The target is a protein kinase domain-containing protein from Aspergillus.

Target sequence: MHANTANPLRVDPDILKFCASLQHSEASSIYKVMLNNNHYCLKVYHENGDPGHAQDGRDLNRFRCELNAYRNLQAGGVCQKGVVPRYFGYIDQLDPASYRPYLDNFMNDKNKPRGILLELLPNTDSLNCVNYSKDRFEIAMQGLKEIHQVKVLHNDPYPKNILIAHGDPERIVWADFDISTSYSDSQLQDGRVQTWFEEEFMWAESFGTLLRKDQERGEPPNLNYY

Starting binder sequence: MTREELRRKFEESASFFAKFFAESGPFTSEFIIILLALFARNFILKYESYGFTEELIADLREILAGLLGDSPLFDEHFDRALAGL

Structure prediction before any mutation:
């Protein structure tokens, strides 16, 4: 199958404006941006050499992992349910010199960074033992089940990747698919893949006990462990 | 991050989870082994880009065997979780 050529976004500084830095990590940075008078979240990935694929065929490129996850999530209707951020497209190359100072940390990369345009979720908190509730956690676990039903294995299913988007109604949103694995129908014939989905759900579910007990004891959030 | 920093990071987290699950309820020893083997898999998936994957897998096995017991049951679940990495 040819790569889906449906529409890398075409941008330049006249139509894409960076508004704020939201988060920086070793692999990527997240920004609030304005595109055509609307605000979005733009996740921008370093491109310093393609790590390729693991021996088992799993893609090691974080941009591709997240892009492929959002393609499955959008095609399967999970984005429309509000379980994950809405996906609006990708940008194949950003020129860091055109967006100073926001992309200064990309200026010395081997290749121009790539981006994924997502819904901006204003007023969010990561799930932790302070903001935990049984209802919030049950919604998160149902969301993970829906993510699995569209053949996406998260691979990092910690409470910090479950966002409480405060609003009316409140949303519980799974984020950060940059080490995820997205399967085709033919790959699901491997019985080991179904076991991995079941085990990921078990691991994620165990955090309900951890969060509840830390809350009962009045513990501060433990970002080192969940 | 260096291999030694990653080893320490894993050891601190694994020790915490092993203690928590042992104290928290009706989790069987086998279930705790399954959960911590999955934690080890997820740790490798997150940090394998640093280039120490084979060495880290050996480190993680050593740490978890120390926490959970060095047994055929542990070996079975650890090997199953880390398969293909």
């Amino acid at each position: 199958m040819h790569a889906n050529t449906a529409n890398p976004l075409r941008v330049d500084p006249d139509i894409l404006k960076f508004c704020a830095s939201l988060q920086h990590s070793e692999a990527s940075s997240i920004y609030k941006v304005m595109l055509n008078n609307n605000h979005y979240c733009l996740k921008v990935y370093h491109e310093n050499g393609d790590p390729g694929h693991a021996q088992d065929g799993r893609d090691l490129n974080r941009f591709r992992c997240e892009l492929n996850a959002y393609r499955n999530l959008q095609a399967g209707g999970v984005c429309q349910k509000g379980v994950v951020p809405r996906y609006f497209g990708y940008i194949d190359q950003l020129d860091p010199a055109s967006y100073r100072p926001y992309l200064d940390n990309f200026m010395n990369d081997k290749n121009k960074p790539r981006g994924i345009l997502l819904e901006l979720l204003p007023n969010t908190d990561s799930l932790n033992c302070v903001n935990y509730s049984k209802d919030r956690f049950e919604i998160a676990m149902q969301g993970l089940k829906e993510i699995h039903q569209v053949k996406v294995l998260h691979n990092d299913p910690y409470p910090k990747n479950i966002l409480i988007a405060h609003g009316d109604p409140e949303r519980i949103v799974w984020a950060d698919f940059d080490i995820s694995t997205s399967y085709s129908d033919s790959q699901l014939q491997d019985g080991r893949v179904q076991t991995w989905f079941e085990e990921e759900f078990m691991w994620a579910e165990s955090f309900g006990t951890l969060l509840r007990k830390d809350q009962e004891r009045g513990e501060p959030p433990n970002l080192n462990y969940y | 991050m260096t291999r030694e920093e990653l080893r320490r990071k894993f050891e601190e987290s694994a020790s915490f989870f092993a203690k928590f699950f042992a104290e928290s309820g009706p989790f069987t020893s086998e279930f705790i082994i399954i959960l911590l083997a999955l934690f080890a898999r997820n740790f490798i998936l997150k940090y394998e880009s640093y280039g120490f994957t084979e060495e880290l897998i050996a480190d993680l096995r050593e740490i978890l065997a120390g926490l959970l017991g060095d047994s055929p049951l542990f070996d079975e679940h650890f090997d199953r979780a880390l398969a293909g990495l």

All structures and binding effects here were computed rather than measured.

The first step was p.Glu12Pro/p.Arg41His. Binder Glu12, in helix 1, grazed the target's Tyr225, while Arg41, in helix 2, rested on target Trp196 near the like-charged Arg58. Against the starting design, predicted binding was far worse. His41 kept no steady contact, and proline tends to disrupt helices, so either mutation could have been responsible.

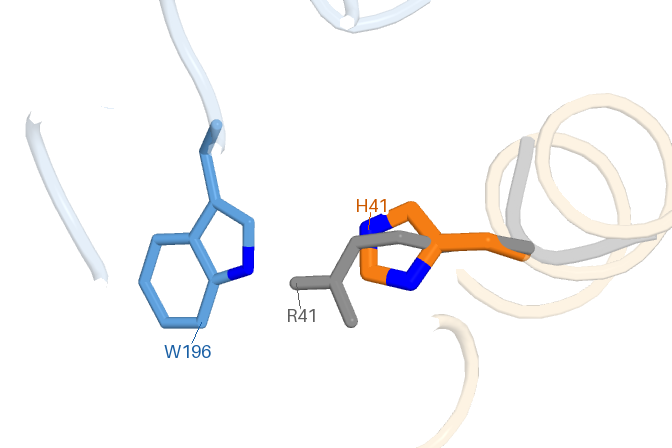
Close-up of p.Arg41His with target Trp196, showing the old side chain in gray, the new one in orange and the target's residues in blue. Dashes in these pictures mark polar contacts in a single prediction; the text goes by what most predictions agree on, which may be fewer bonds.

Next came p.Ser24Glu/p.Glu48Arg. Binder Ser24 made a backbone hydrogen bond with target Lys213, and Glu48, in helix 2, formed a salt bridge with target Arg58 and touched Leu60. The model said the pair greatly weakened the interface. Glu24 found a salt bridge with target Arg217, but Arg48 kept only the Leu60 contact. Replacing an attraction to Arg58 with a second positive charge was a plausible cost.

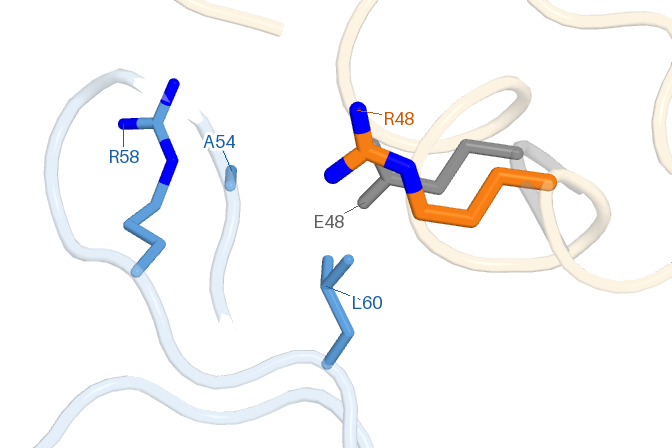
The p.Glu48Arg mutation with target Ala54, Arg58 and Leu60.

In p.Leu45Phe/p.Glu48Arg/p.Gly84Asp, the same charge reversal joined mutations at binder Leu45, which lay against target Arg58 and Asn155, and Gly84, a loop residue skimming target Asp56. These made predicted binding much weaker. The binder could not be placed reliably, so there were no new contacts to interpret, though Arg48 was again a suspect.

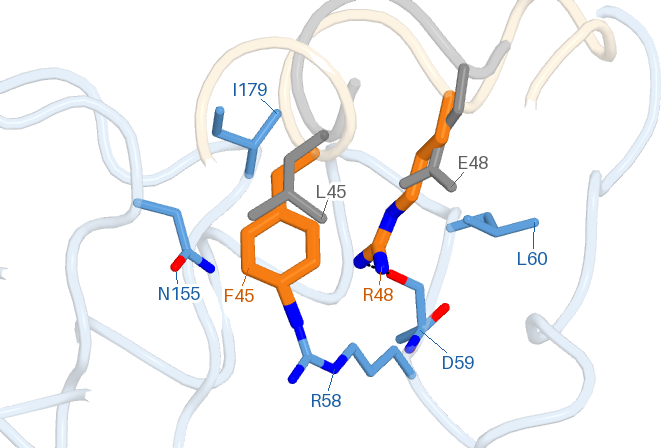
The p.Leu45Phe/p.Glu48Arg mutations with target Arg58, Leu60 and Asn155.

The step p.Ser13Phe/p.Asn42Ile replaced two polar binder residues: Ser13 sat against target Tyr225, and Asn42 brushed target Asn155, Pro157 and Trp203. The target was predicted to find this variant a far looser partner. Ile42 settled against Pro157 and Trp203, but Phe13 had no lasting contact. A phenyl ring may have been too large for the space serine occupied.

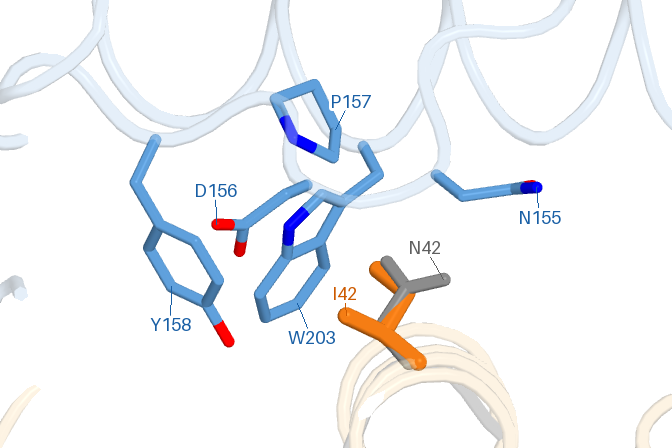
The p.Asn42Ile mutation with target Asn155, Pro157 and Trp203.

Then came p.Phe20Ile/p.Leu35Phe/p.Arg41Ile. Binder Phe20 covered target Thr209 and Leu210, Leu35 met target Trp203, and Arg41 met target Trp196. The computed verdict was strongly affinity-reducing. No dependable bound arrangement emerged, leaving crowding of Trp203 by the larger Phe35 as only a guess.

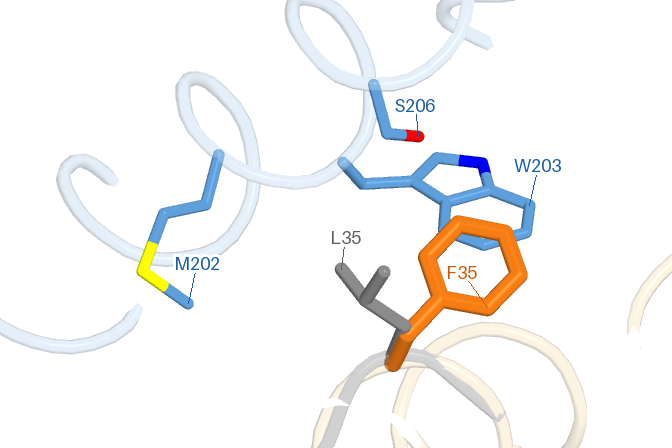
The p.Leu35Phe mutation, with the variant laid onto the earlier design's pose, beside target Met202, Trp203 and Ser206.

With p.Phe31Trp/p.Ile34Val, both mutations fell in binder helix 2, where Phe31 leaned on target Met202 and Ile34 only just reached it. Following this step, predicted binding was enhanced, and the variant replaced the starting design as the running best. Trp31 stayed on Met202, while Val34 met target Glu199. The pair may have fitted this target helix better, though neither mutation was tested alone.

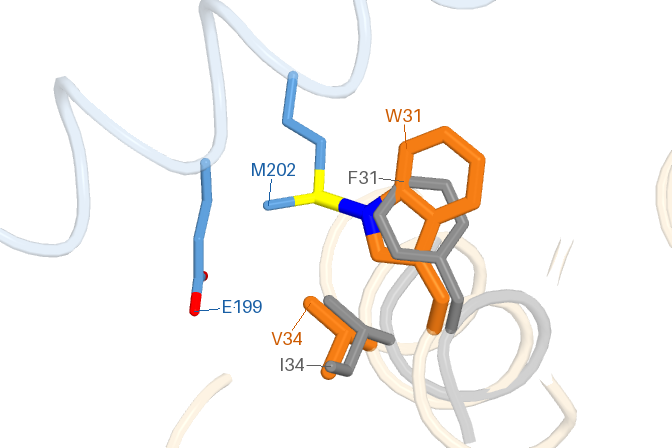
The p.Phe31Trp/p.Ile34Val mutations with target Glu199 and Met202.

On that background, p.Glu12Met/p.Arg41Phe removed two binder charges, one at the edge of target Tyr225 and one against target Trp196. Compared with the running best, the prediction was far worse. The modelled complex was too uncertain to show why, or which mutation mattered more.

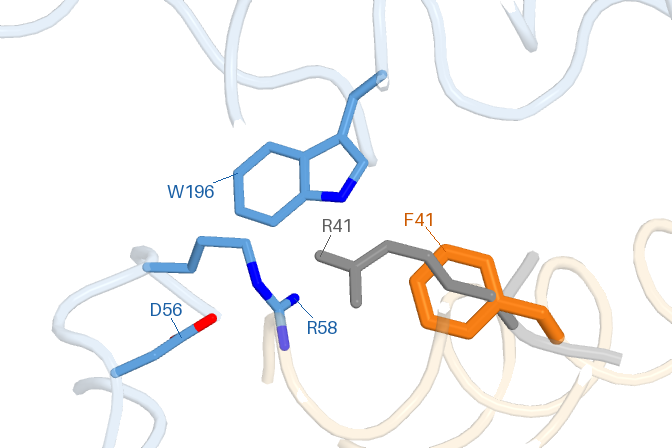
The p.Arg41Phe mutation with target Asp56, Arg58 and Trp196.

The step p.Phe16Glu/p.Phe20Ile/p.Glu48Leu changed two rings in binder helix 1 that together covered target Thr209, Leu210 and Tyr225, along with the glutamate paired with target Arg58. According to the model, it weakened the interface. Glu16 hydrogen-bonded to target Asn222 and Asn224, and Ile20 touched Leu210 and Tyr225, but Leu48 could form no salt bridge. Binder Phe17 and Phe21 also came off target Trp203, and the new polar contacts apparently did not repay these losses.

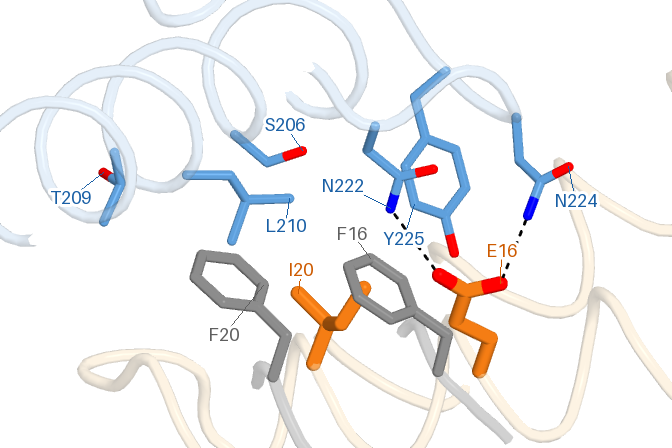
The p.Phe16Glu/p.Phe20Ile mutations with target Leu210, Asn222, Asn224 and Tyr225.

Next was p.Phe16Arg/p.Val34Thr. Binder Phe16 lay across target Leu210 and Tyr225, and Val34 against target Glu199. The pair made computed binding weaker. Arg16 kept only Tyr225, Thr34 shifted to target Met202, and binder Phe17 and Phe21 again left target Trp203. Both charged replacements at position 16 came with that loss, suggesting that Phe16 helped seat helix 1.

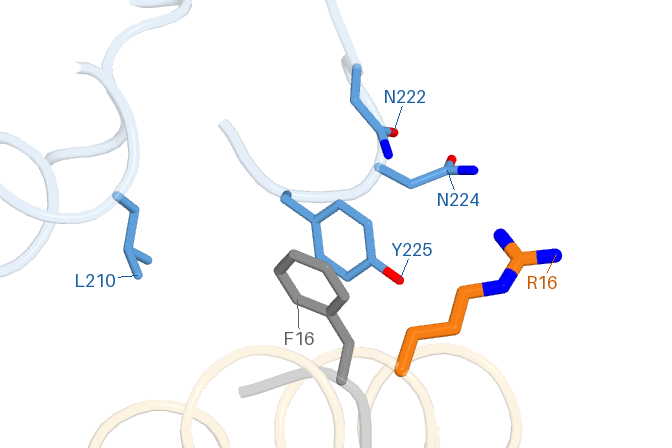
The p.Phe16Arg mutation with target Leu210 and Tyr225.

The step p.Pro26Glu/p.Val34Ile/p.Phe39His altered a binder loop proline with no regular target contact, reverted the valine beside target Glu199, and replaced a ring resting on target Tyr158 and Trp203. The target was expected to find this a tighter partner, and it became the running best. Glu26 formed salt bridges with target Arg212 and Lys213 and a hydrogen bond to Thr209. His39 kept the old ring's neighbours and added a hydrogen bond to Tyr158, while Ile34 grazed target Met202. The gain probably came from adding complementary polar groups without giving up packing, though the shares cannot be separated.

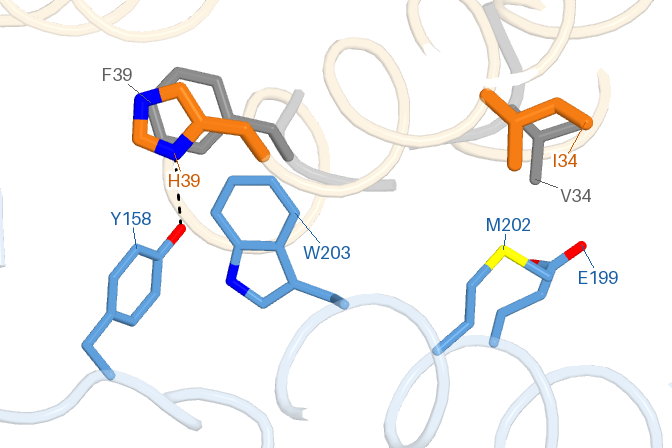
The p.Val34Ile/p.Phe39His mutations with target Tyr158, Glu199, Met202 and Trp203.

Then p.Trp31Lys/p.Leu38Thr made binder helix 2 more polar, where Trp31 touched target Met202 and Leu38 touched target Glu199. The pair was predicted to be affinity-enhancing and was carried forward in the new running best. Lys31 still lay on Met202, and Thr38 reached both Glu199 and Trp203 of the target. Binder Arg80 gained a backbone hydrogen bond with target Trp196, although binder Lys46 lost its salt bridge to target Asp156. This target helix carries several glutamates, so lysine and threonine may have suited it better than two hydrophobic side chains.

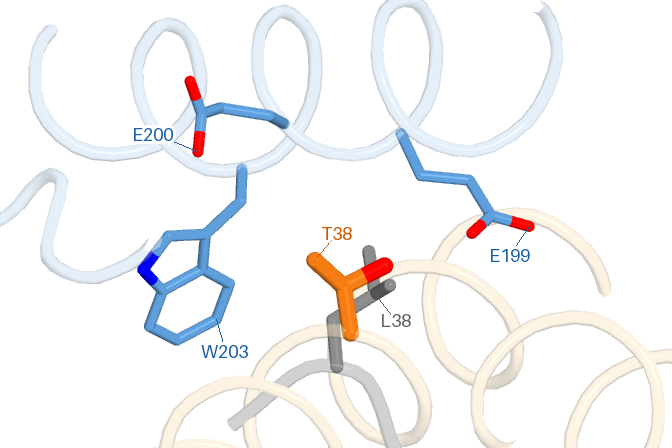
The p.Leu38Thr mutation with target Glu199, Glu200 and Trp203.

In p.Phe20Ala/p.Lys31Gln/p.Leu60Gln, binder Phe20 had been touching target Leu210 and Lys213, and Lys31 target Met202. The binder's own Leu60, in helix 3, had no steady target contact. Predicted binding was about equivalent, so the running best stayed. Ala20 hardly reached Leu210, Gln31 remained on Met202, and binder Phe16 and Phe17 picked up target Tyr226. Either the ring at position 20 contributed little, or the new contacts compensated.

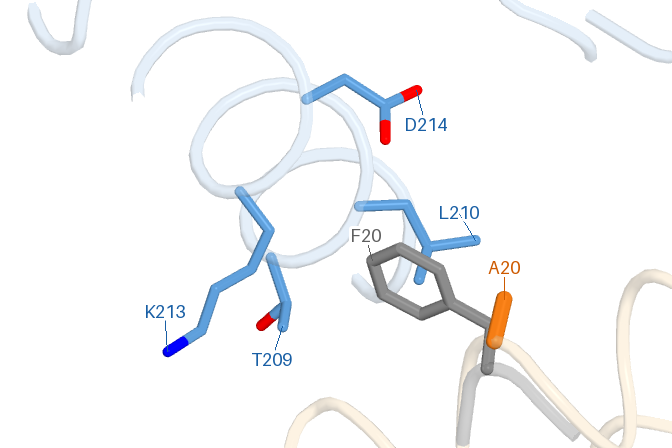
The p.Phe20Ala mutation with target Thr209, Leu210 and Lys213.

The step p.Glu12Leu/p.Phe17Tyr/p.Phe21Ile lay wholly in binder helix 1. Glu12 skimmed target Tyr225, Phe17 nestled among target Trp203, Phe207, Leu210 and Tyr225, and Phe21 met target Trp203 and Ser206. The model said the interface remained about as strong, and the mutations were not kept. Tyr17 held its neighbours, added target Tyr158 and hydrogen-bonded to the backbone of Tyr225, while Ile21 moved to Leu210. Gains at one position may have offset losses at the other.

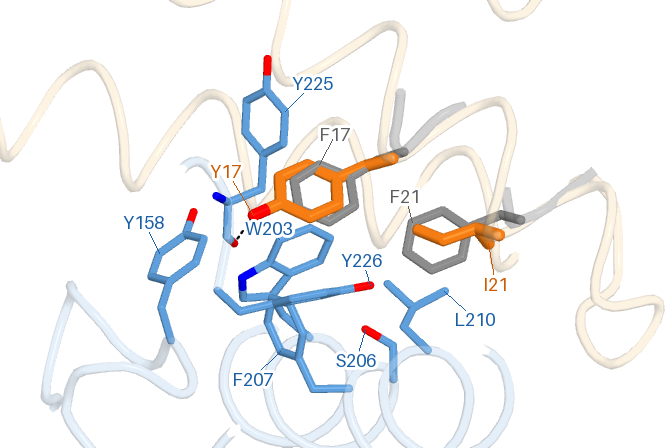
The p.Phe17Tyr/p.Phe21Ile mutations with target Tyr158, Trp203, Leu210 and Tyr225.

Next came p.Leu45Arg/p.Gly51Asp/p.Ala81Ser. Binder Leu45 rested on target Arg58 and Asn155, loop residue Gly51 had no stable partner, and Ala81, in helix 4, brushed target Trp196 and Glu199. These made predicted binding little different, and the running best stood. Arg45 formed a salt bridge with target Asp56, and Ser81 made hydrogen bonds with Trp196 and Glu199. Arg45 also sat near the positive Arg58, which may have cancelled some of the benefit.

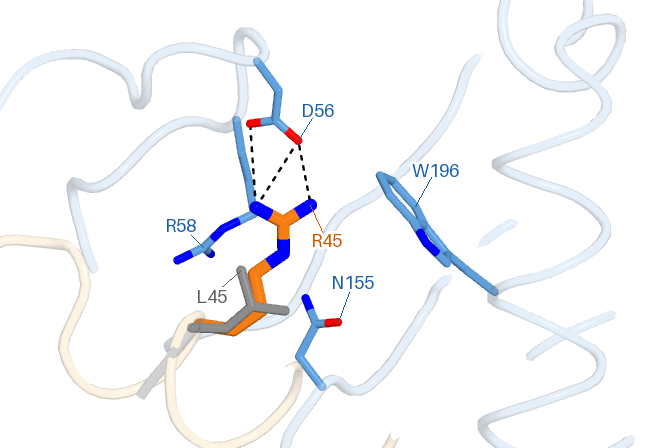
The p.Leu45Arg mutation with target Asp56, Arg58 and Asn155.

With p.Glu48Lys/p.Ala81Tyr, the binder exchanged the glutamate paired with target Arg58 and the alanine at the edge of target Trp196 and Glu199. The target was predicted to find this a looser partner. Tyr81 hydrogen-bonded to Glu199, but Lys48 retained only target Leu60. As with arginine earlier, a positive charge at position 48 seemed a poor match for Arg58.

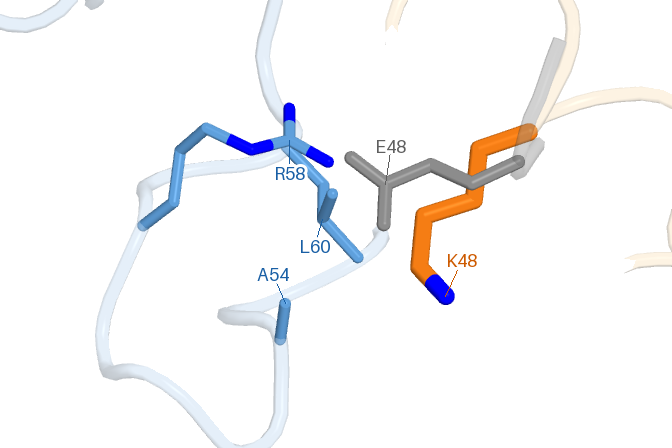
The p.Glu48Lys mutation with target Ala54, Arg58 and Leu60.

The step p.Lys19Arg/p.Glu48Gln neutralized that same salt-bridging glutamate and swapped binder Lys19, which had no consistent target contact. It was computed to be roughly affinity-neutral and was not carried forward. Arg19 also found no partner, while Gln48 hydrogen-bonded to target Arg58 and stayed on target Leu60. A hydrogen bond could apparently stand in for the salt bridge, something leucine, lysine and arginine had not supplied.

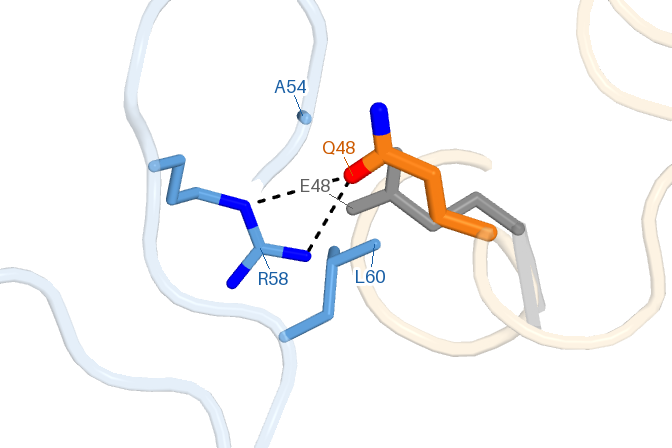
The p.Glu48Gln mutation with target Ala54, Arg58 and Leu60.

Then came p.Phe17Lys/p.Ser24Glu/p.Asn42Val. Binder Phe17 occupied the target's Trp203, Phe207, Leu210 and Tyr225 cluster, Ser24 touched target Lys213, and Asn42 now hydrogen-bonded to target Tyr158. Following these mutations, modelled binding was reduced. Lys17 made only glancing contacts, and Val42 traded Tyr158 for Trp203. Glu24 paired with target Lys213 and Arg217, but binder Glu26 lost its own bridge to Lys213. Putting a charge in place of a ring in that hydrophobic cluster was a likely cost.

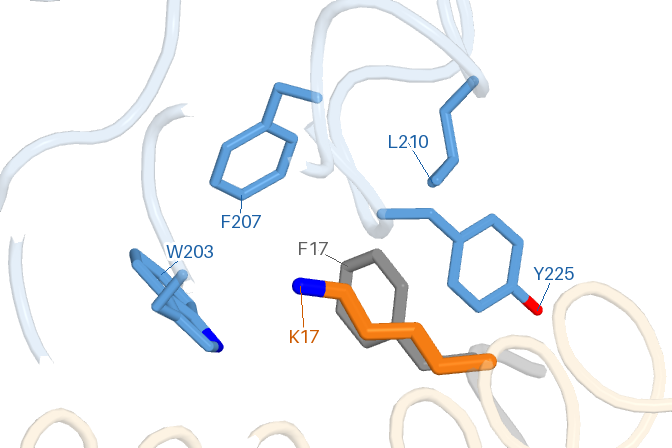
The p.Phe17Lys mutation with target Trp203, Phe207, Leu210 and Tyr225.

In p.Thr38Ala/p.Arg41Phe, binder Thr38 had been against target Glu199 and Trp203, and Arg41 against target Trp196. The prediction was about level with the running best, which was retained. Ala38 kept Trp203, Phe41 kept Trp196, and binder Ala83 reached target Arg192. Phe41 had earlier been part of a large predicted loss, so its effect probably depended on the background, or the accompanying p.Glu12Met had caused that loss.

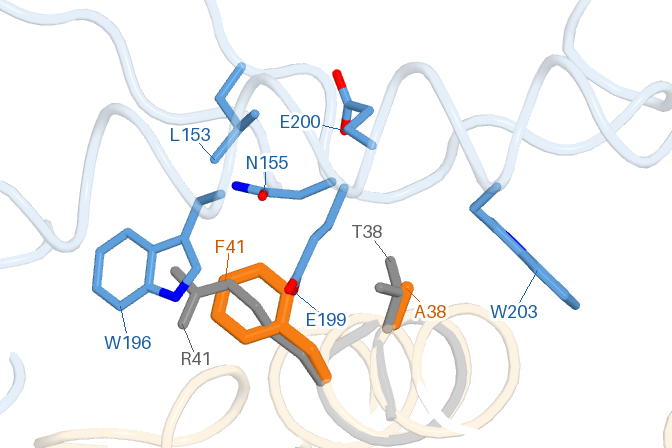
The p.Thr38Ala/p.Arg41Phe mutations with target Trp196, Glu199 and Trp203.

The best design overall was therefore the one produced by p.Trp31Lys/p.Leu38Thr. It differed from the start by p.Pro26Glu/p.Phe31Lys/p.Leu38Thr/p.Phe39His, and it ranked far higher in predicted binding, with a confidently modelled interface.

Final binder sequence: MTREELRRKFEESASFFAKFFAESGEFTSEKIIILLATHARNFILKYESYGFTEELIADLREILAGLLGDSPLFDEHFDRALAGL

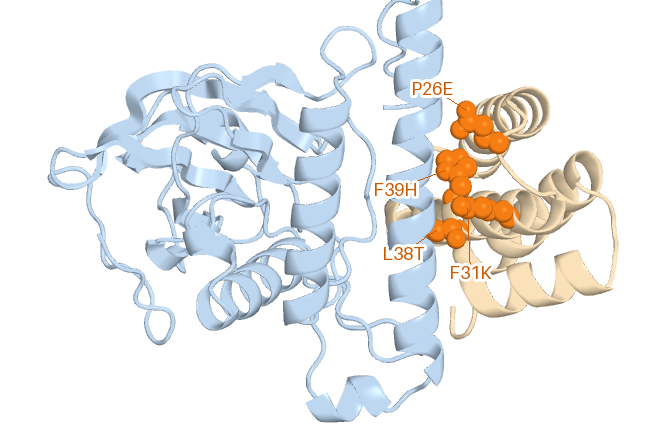
The whole final complex, with the target in pale blue, the binder in pale orange and the side chains that differ from the start as orange spheres.

For this target, the predictions favored an aromatic face on binder helix 1, with Phe16, Phe17 and Phe21 covering the target surface around Trp203, Phe207, Leu210 and Tyr225. Variants with Tyr17, Ala20 or Ile21 held level, whereas those with a charge at 16 or 17, or a bulky ring at 13, fell back.

Around that core, they favored polar side chains matched to their neighbours: binder Glu26 facing target Arg212 and Lys213, His39 hydrogen-bonding to target Tyr158, a small residue at 38 beside target Glu199, and lysine or glutamine at 31 along target Met202. Binder position 48 did best with glutamate or glutamine to engage target Arg58. Since mutations always came in groups, these preferences remain inferences, but the predictions argued for keeping Asn42 polar, treating Arg41 with care, and avoiding proline within helix 1 or a positive charge at 48.